Engineer: How does a binder get a specific hold on a surface where carboxylates lie beside exposed hydrophobic side chains? The target is a polymerase beta nucleotidyltransferase domain-containing protein from Sulfoacidibacillus ferrooxidans, and the binder is a helical minibinder of 92 residues.

Target sequence: MEKMDQEDQEDQEDQEDQEDQEDQEDQEDQEDQEDQRNRILEHVRQFVLTTLKEYPCKIYLFGSFARGEDQGSSDIDIAIEGPAAVPTQLLLEIQQQLEESTIPYRVDVVDVYHASETLQTEIYKEGIEWTV

Starting binder: QLRRFLRRKRFRRSRRYKRFRRRFVRAFRRALRDLLEEVGGDVDLFYGALQDVYFEFKRRLRGLGLSRVQQRVMRRMMRRIRLRSVRRLLNQ

This is the structural model for those sequences.
Amino acid sequence: MEKMDQEDQEDQEDQEDQEDQEDQEDQEDQEDQEDQRNRILEHVRQFVLTTLKEYPCKIYLFGSFARGEDQGSSDIDIAIEGPAAVPTQLLLEIQQQLEESTIPYRVDVVDVYHASETLQTEIYKEGIEWTV
Amino acid sequence: QLRRFLRRKRFRRSRRYKRFRRRFVRAFRRALRDLLEEVGGDVDLFYGALQDVYFEFKRRLRGLGLSRVQQRVMRRMMRRIRLRSVRRLLNQ
Repeated sequence: MEKMDQEDQEDQEDQEDQEDQEDQEDQEDQEDQEDQRNRILEHVRQFVLTTLKEYPCKIYLFGSFARGEDQGSSDIDIAIEGPAAVPTQLLLEIQQQLEESTIPYRVDVVDVYHASETLQTEIYKEGIEWTV
Repeated sequence: QLRRFLRRKRFRRSRRYKRFRRRFVRAFRRALRDLLEEVGGDVDLFYGALQDVYFEFKRRLRGLGLSRVQQRVMRRMMRRIRLRSVRRLLNQ
């Protein structure tokens, strides 16, 4: 018997979820796209700063939005750099709240402390600090 | 005749995309499983390092000539796998 292992079960689940959640919406309004982009980024910035207000850290926007290469389907990539590793439960809370919000982009949050040198280099090279 | 040609062309591209998507997502899932074994159940190490794996796969995805919708679907699938992996570790 070809084993139906956990990997195969997860593949079936992913396929079913994909079909149910296929995105129909594209950007139809070209007017004020830059203003809308900036409002969305500011909304994310305020949310993250508020959530982390009692945690001493630096926050960076990085990835395609920081490089000016973002598109309507791009993720917003945020990095948090604290004096130590950010508690995992706090990272999960931030990411879950952002995914459940009305923000039309997906937001990924990274802890710089645990990031590889390659990812850290990307963050430091192109990141735009939001805590300034 | 044209309709038949267009239907066959669309079907073949969709099948190729779904096959590629399945293989790509399986590679990601295997990478996370290997990472979980490597870190021995340390949730903080796993969560931190899985972001490196996730971002590496996102970078690979950009270079493949996929449409915006295709890339968005695949990123969503990877995010769900990431979430499930963390939840399994937290629930051991």

Analyst: It has to match both charge and shape. All structures and binding outcomes here are computed, not measured. At the start, binder helix 2 faces the target's acidic N-terminal repeat. Helix 3 sets Y47 against target T88, L91 and L92, and F55 against target F62, D77, V110 and L119. Basic residues on helices 3 and 4 meet the target aspartates D75, D77 and D108.

Engineer: The first step is R26→M/L45→G/R62→K. How does it fare?

Analyst: It is computed to be unfavorable, so the starting design stays. Methionine cannot keep the salt bridges from R26 on helix 2 to target D8 and D11. Glycine may loosen helix 3, where L45 only grazed target H114, and lysine retains a positive charge that lay near target R67. The variant cannot be placed reliably on the target, and no single change can be blamed.

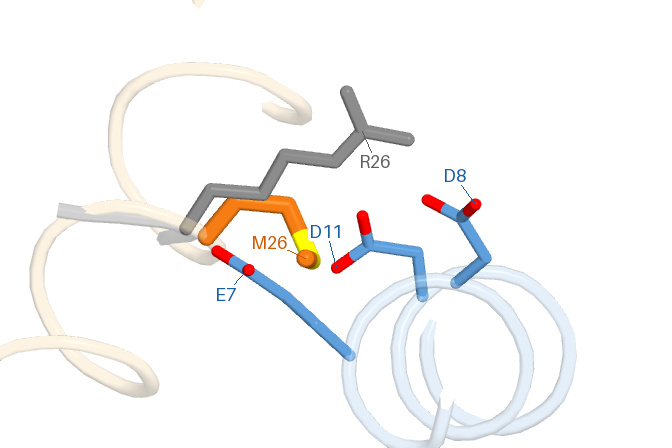
R26→M near target E7, D8 and D11, with the variant laid onto the earlier pose, the old side chain gray, the new one orange and target residues blue. Each close-up shows one of several predicted models, with close polar atoms joined by dashes; a bond that most other predictions lack is treated as absent in the text.

Engineer: What about K58→R/R72→Q/R84→Y?

Analyst: This step is computed to be favorable and becomes the best design so far. On helix 3, K58 paired with target D75, D77 and D108, and arginine keeps D77 and D108. On helix 4, Q72 still rests on target S73, while Y84 gives up a salt bridge to target D14. The binder shifts, also losing bridges to target D8, D11 and E19. Arginine's broad guanidinium group may suit the clustered aspartates, but the three changes share the credit.

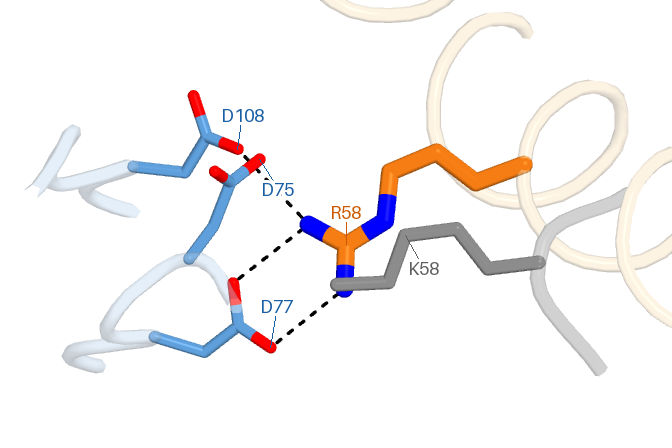
K58→R with target D75, D77 and D108.

Engineer: With those carried forward, what does L45→A do?

Analyst: It is computed to be neutral and is not kept. The pose moves, but neither side chain at this helix 3 position has a lasting contact with the target.

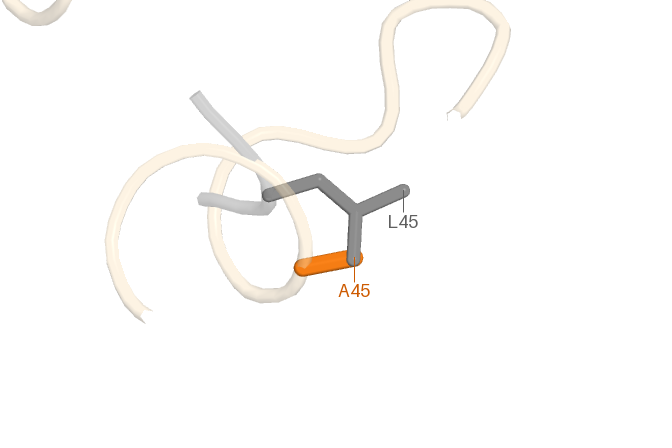
L45→A, with no target residue close enough to draw.

Engineer: And R58→Q?

Analyst: That change is computed to be strongly unfavorable. Glutamine can form hydrogen bonds, but it has no charge to replace the salt bridges to target D77 and D108, and no dependable pose emerges. Since this is a lone change, it suggests that positive charge here is central to predicted binding.

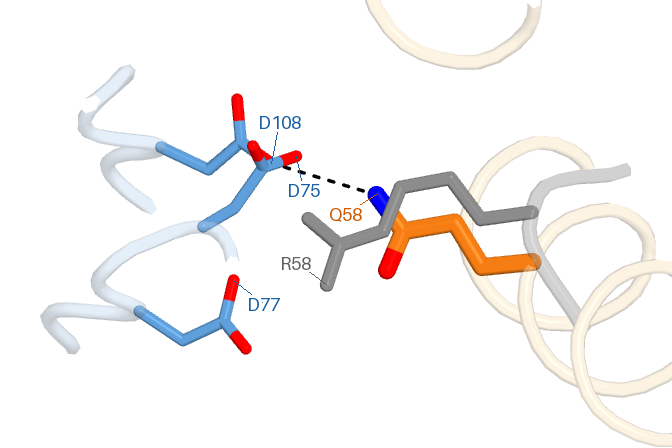
R58→Q with target D75, D77 and D108.

Engineer: How does R29→A/Q51→N/F55→D come out?

Analyst: The combination is computed to be very unfavorable, leaving the binder's placement uncertain. R29 on helix 2 had no stable partner. On helix 3, Q51 lay against target V110 and hydrogen-bonded to the D111 backbone, which the shorter asparagine may not reach. Aspartate replaces the ring that met target F62, V110 and L119, and would bring negative charge close to target D77. That is a plausible cause, though the step does not isolate it.

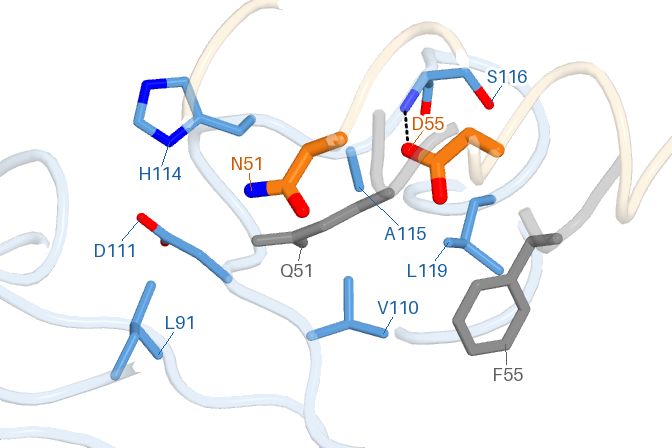
F55→D and Q51→N with target residues including V110, D111 and L119.

Engineer: What happens with R7→W, on helix 1?

Analyst: The effect is computed to be neutral, so R7 stays. Neither residue engages the target consistently, and although the pose shifts, the large ring finds no surface to settle on.

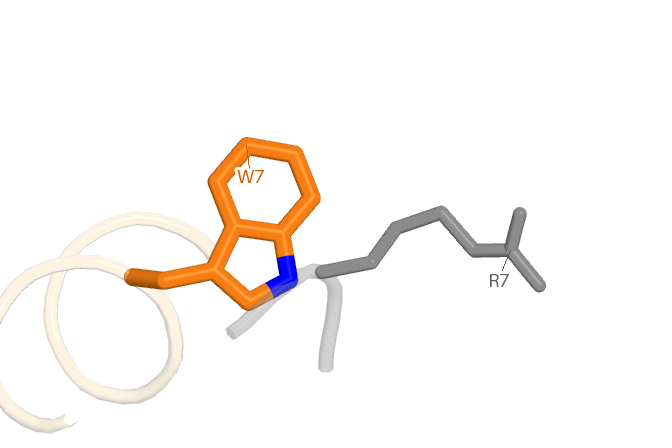
R7→W, with the old binder laid onto the new pose and no target residue near enough to show.

Engineer: And F11→W/R79→K/R82→H?

Analyst: Together they are computed to be neutral and are not adopted. Loop position 11 stays off the interface. On helix 4, R79 bridged target E99 and D108 and leaned on R106, whereas lysine keeps D108 and hydrogen-bonds to target Q95 and the V107 backbone. H82 loses the arginine's bridge to D108. Elsewhere, helix 4 gains some packing and helix 3 loses some, so the effects may cancel.

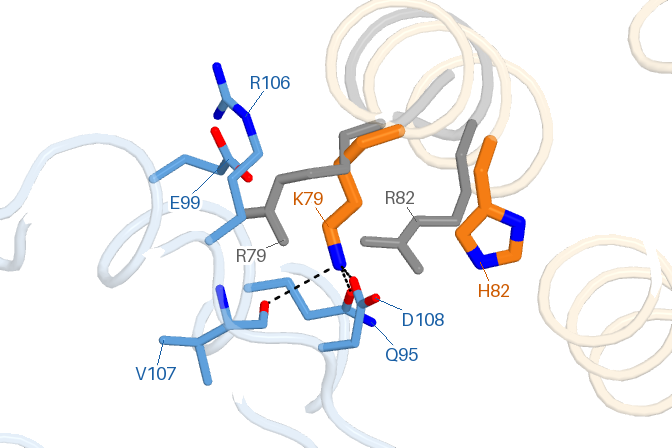
R79→K and R82→H with target Q95, E99, R106, V107 and D108.

Engineer: What does Y47→W do on helix 3?

Analyst: It is computed to be favorable and is carried forward. Tyrosine lay against target T88, L91 and L92, and tryptophan keeps T88 and L91. As the binder resettles, its L83 meets target Q95, its R87 replaces V86 against target L92, and its R82 lets go of target D108. The larger indole may cover this mostly nonpolar patch better, or the benefit may come from the altered pose.

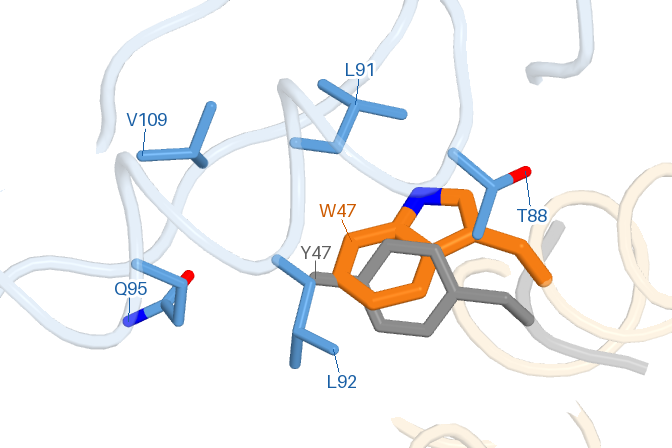
Y47→W with target T88, L91, L92, Q95 and V109.

Engineer: And L83→Y on helix 4?

Analyst: This one is computed to be unfavorable. Leucine touched target L92 and Q95, while tyrosine keeps L92 and hydrogen-bonds to Q96. New contacts appear elsewhere, including binder R58 with target D75, but binder R79 loses its salt bridge to target D108. That loss, or a poorer fit at Q95, may outweigh the additions.

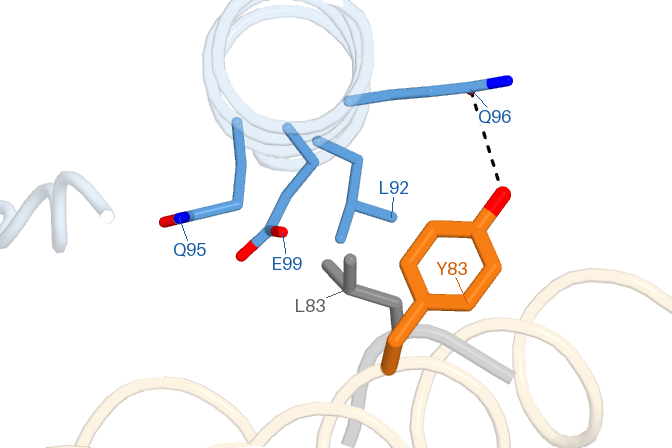
L83→Y with target L92, Q95, Q96 and E99.

Engineer: How about D52→N?

Analyst: The change is computed to be favorable and joins the best design so far. This helix 3 aspartate hydrogen-bonded to both the side chain and backbone of target S116. Asparagine bonds to the backbones of target H114 and S116 and fits against A115 and S116. Its amide can donate hydrogen bonds as well as accept them, which probably suits this loop. The accompanying shift brings binder F55 against target D108 and returns binder V86 to target L92 in place of R87.

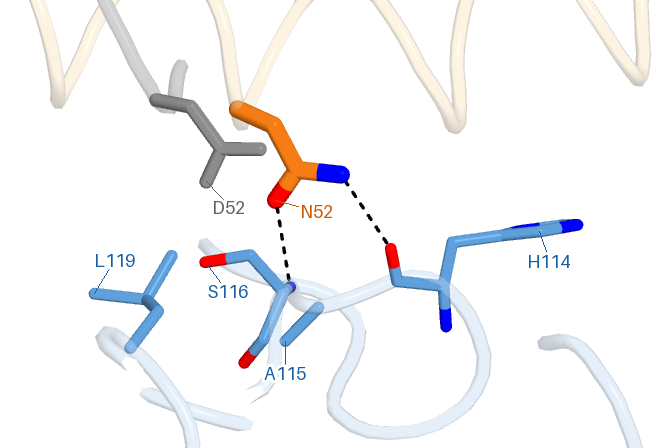
D52→N with target H114, A115, S116 and L119.

Engineer: What comes of reversing a charge with R80→E?

Analyst: The reversal is computed to be neutral and is dropped. R80 on helix 4 only brushed target E99, and glutamate has no regular partner. Binder F55 slips off target D108 with no evident cost.

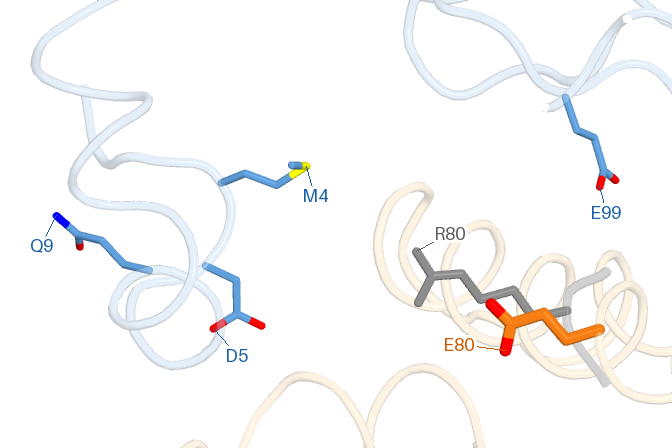
R80→E with target M4, D5, Q9 and E99.

Engineer: And K18→E/D44→S/R87→L?

Analyst: That set is computed to be unfavorable. Binder position 18 loses its contact with target E10, and position 87 its contact with target Q96. Serine preserves the hydrogen bond from D44 to target T88, and binder R82 regains target D108. A glutamate facing the acidic repeat could be repelled, but its effect cannot be separated from the others.

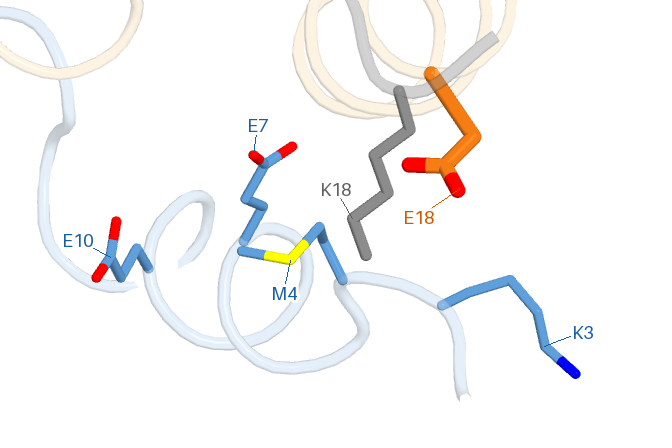
K18→E with target K3, M4, E7 and E10.

Engineer: Where does R10→H/R76→Y/R80→S lead?

Analyst: The result is computed to be neutral, and none of it is kept. Loop position 10 skims target D17 either way, and S80 loses a marginal contact with target E99. On helix 4, tyrosine turns a like-charge encounter with target R106 into packing. That looks helpful, and the contacts do not explain why no gain follows.

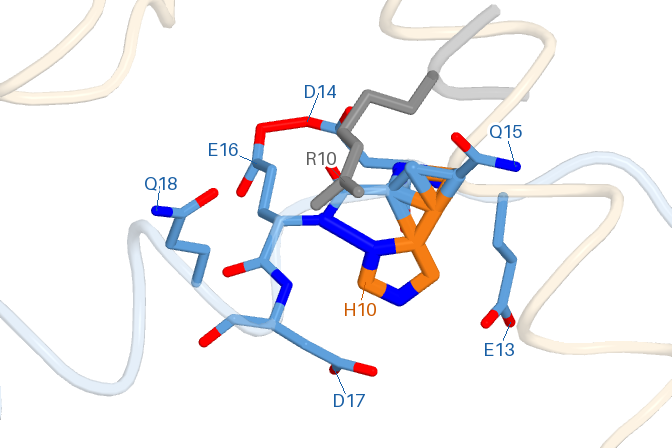
R10→H beside the target stretch from E13 to Q18.

Engineer: What about Y17→I/R82→N/L83→F?

Analyst: This step is computed to be unfavorable. Binder position 17 has no firm contact before or after, and N82 loses only a faint touch on target V109. L83 sat against target Q95 and E99, whereas phenylalanine meets L92 and Q95 in a shifted pose. Alongside the tyrosine result, this hints that position 83 accommodates rings poorly, although the other changes may contribute.

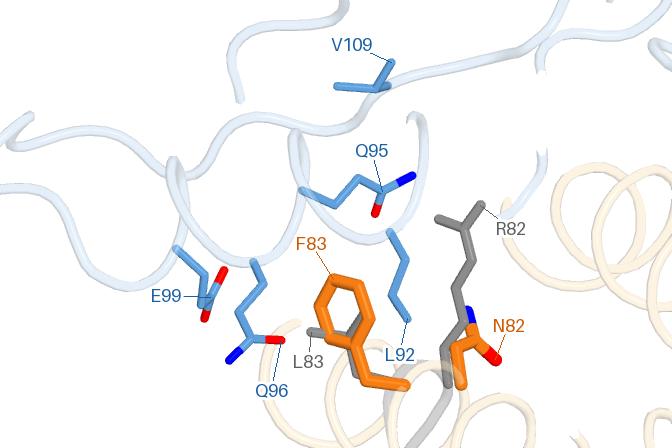
L83→F and R82→N with target L92, Q95, Q96, E99 and V109.

Engineer: What does K18→F do alone?

Analyst: It is computed to be neutral, so lysine remains. Phenylalanine gives up the contact with target E10, just as glutamate did. Losing that contact is therefore unlikely to explain, by itself, the setback in the step containing K18→E.

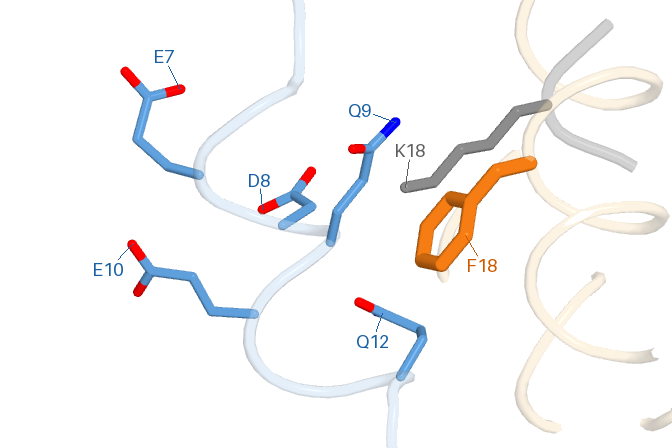
K18→F with target E7, D8, Q9, E10 and Q12.

Engineer: And R87→K?

Analyst: The swap is computed to be neutral too, and is left out. Arginine on helix 4 rested on target Q96, while lysine hydrogen-bonds to it and lies along target L92. Either long, basic side chain seems to serve.

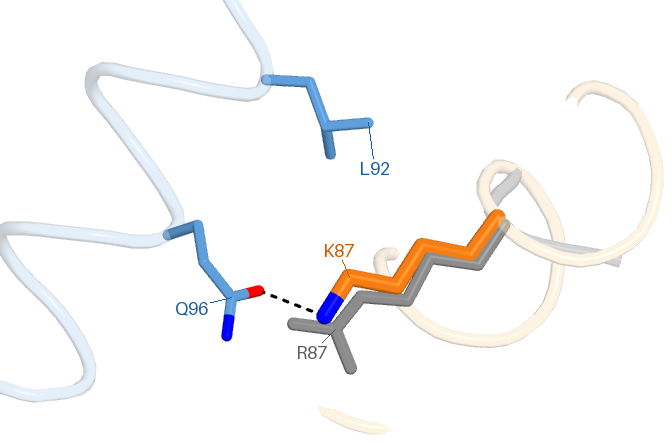
R87→K with target L92 and Q96, the old binder laid onto the new pose.

Engineer: How does R68→G fare?

Analyst: It is computed to be favorable and is retained. R68, near the start of helix 4, packed against and hydrogen-bonded to target Q71, whereas glycine scarcely reaches target S73. The contacts do not explain the gain. Removing a bulky side chain may let the binder sit better, and the pose does move, but that is conjecture.

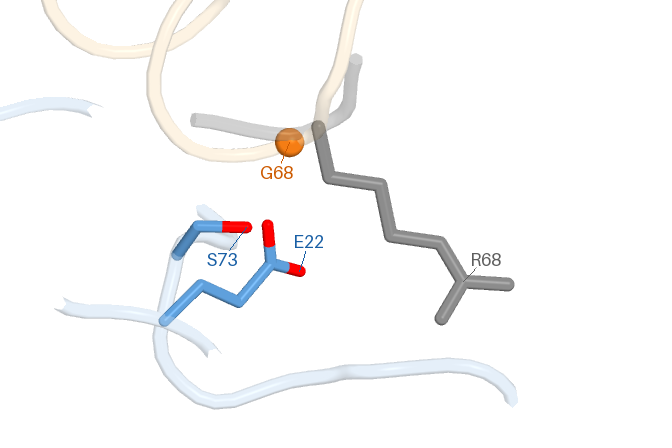
R68→G with target E22 and S73, the old binder laid onto the new pose.

Engineer: What about L2→I?

Analyst: That is computed to be neutral, and leucine stays. Neither isomer holds onto the target from helix 1. The pose shifts and binder R87 gains a hydrogen bond to target Q96, without a clear benefit.

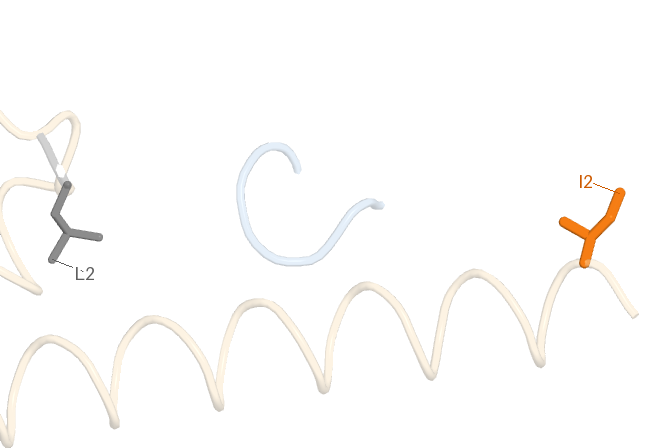
L2→I, with the old binder laid onto the new pose and no target residue within drawing distance.

Engineer: Which design is best overall?

Analyst: The one carrying Y47→W/D52→N/K58→R/R68→G/R72→Q/R84→Y. It is computed to be far more favorable than the start, and its interface is predicted with confidence.

Final binder: QLRRFLRRKRFRRSRRYKRFRRRFVRAFRRALRDLLEEVGGDVDLFWGALQNVYFEFRRRLRGLGLSGVQQQVMRRMMRRIRLYSVRRLLNQ

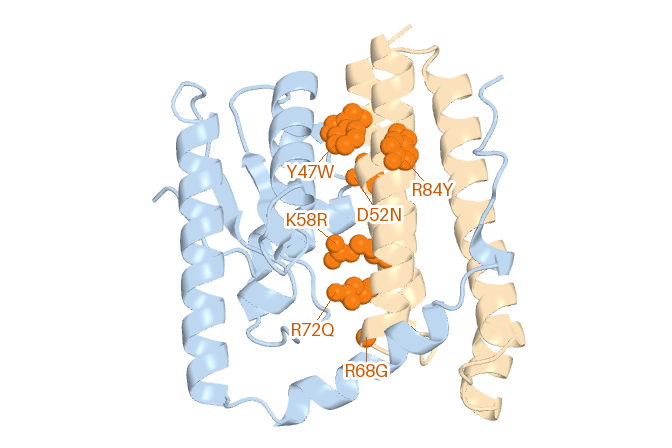
The final complex, with the target pale blue, the binder pale orange and side chains that differ from the start as orange spheres.

Engineer: So what does this target want from a binder?

Analyst: The predictions favor an interface built on helix 3 and supported by helix 4. They favor positive charge aimed at the aspartate cluster: binder R58 pairs with target D77 and D108, binder R75 with target D75, and binder R79 with target D75 and D108. Beside that cluster they favor aromatic rings, with binder W47 on target T88, L91 and L92 in the final model, and binder F55 on target F62, V110 and L119.

Amides suit the exposed backbone, where binder Q51 reaches target D111 and binder N52 reaches target H114 and S116. Aliphatic side chains complete the modelled interface, with binder L83 on target Q95, and binder V86 and L90 on target L92. Glycine is preferred to arginine at binder position 68, for unclear reasons.

The predictions argue against neutralizing position 58 or putting tyrosine at 83. Less certainly, because the changes come in groups, they argue against phenylalanine at 83, an acid at 55 or a shorter amide at 51. Although the target is very acidic, binder positions 7, 18 and 80 can each lose their positive charge with little computed effect, so charge appears to count most where it meets the clustered aspartates.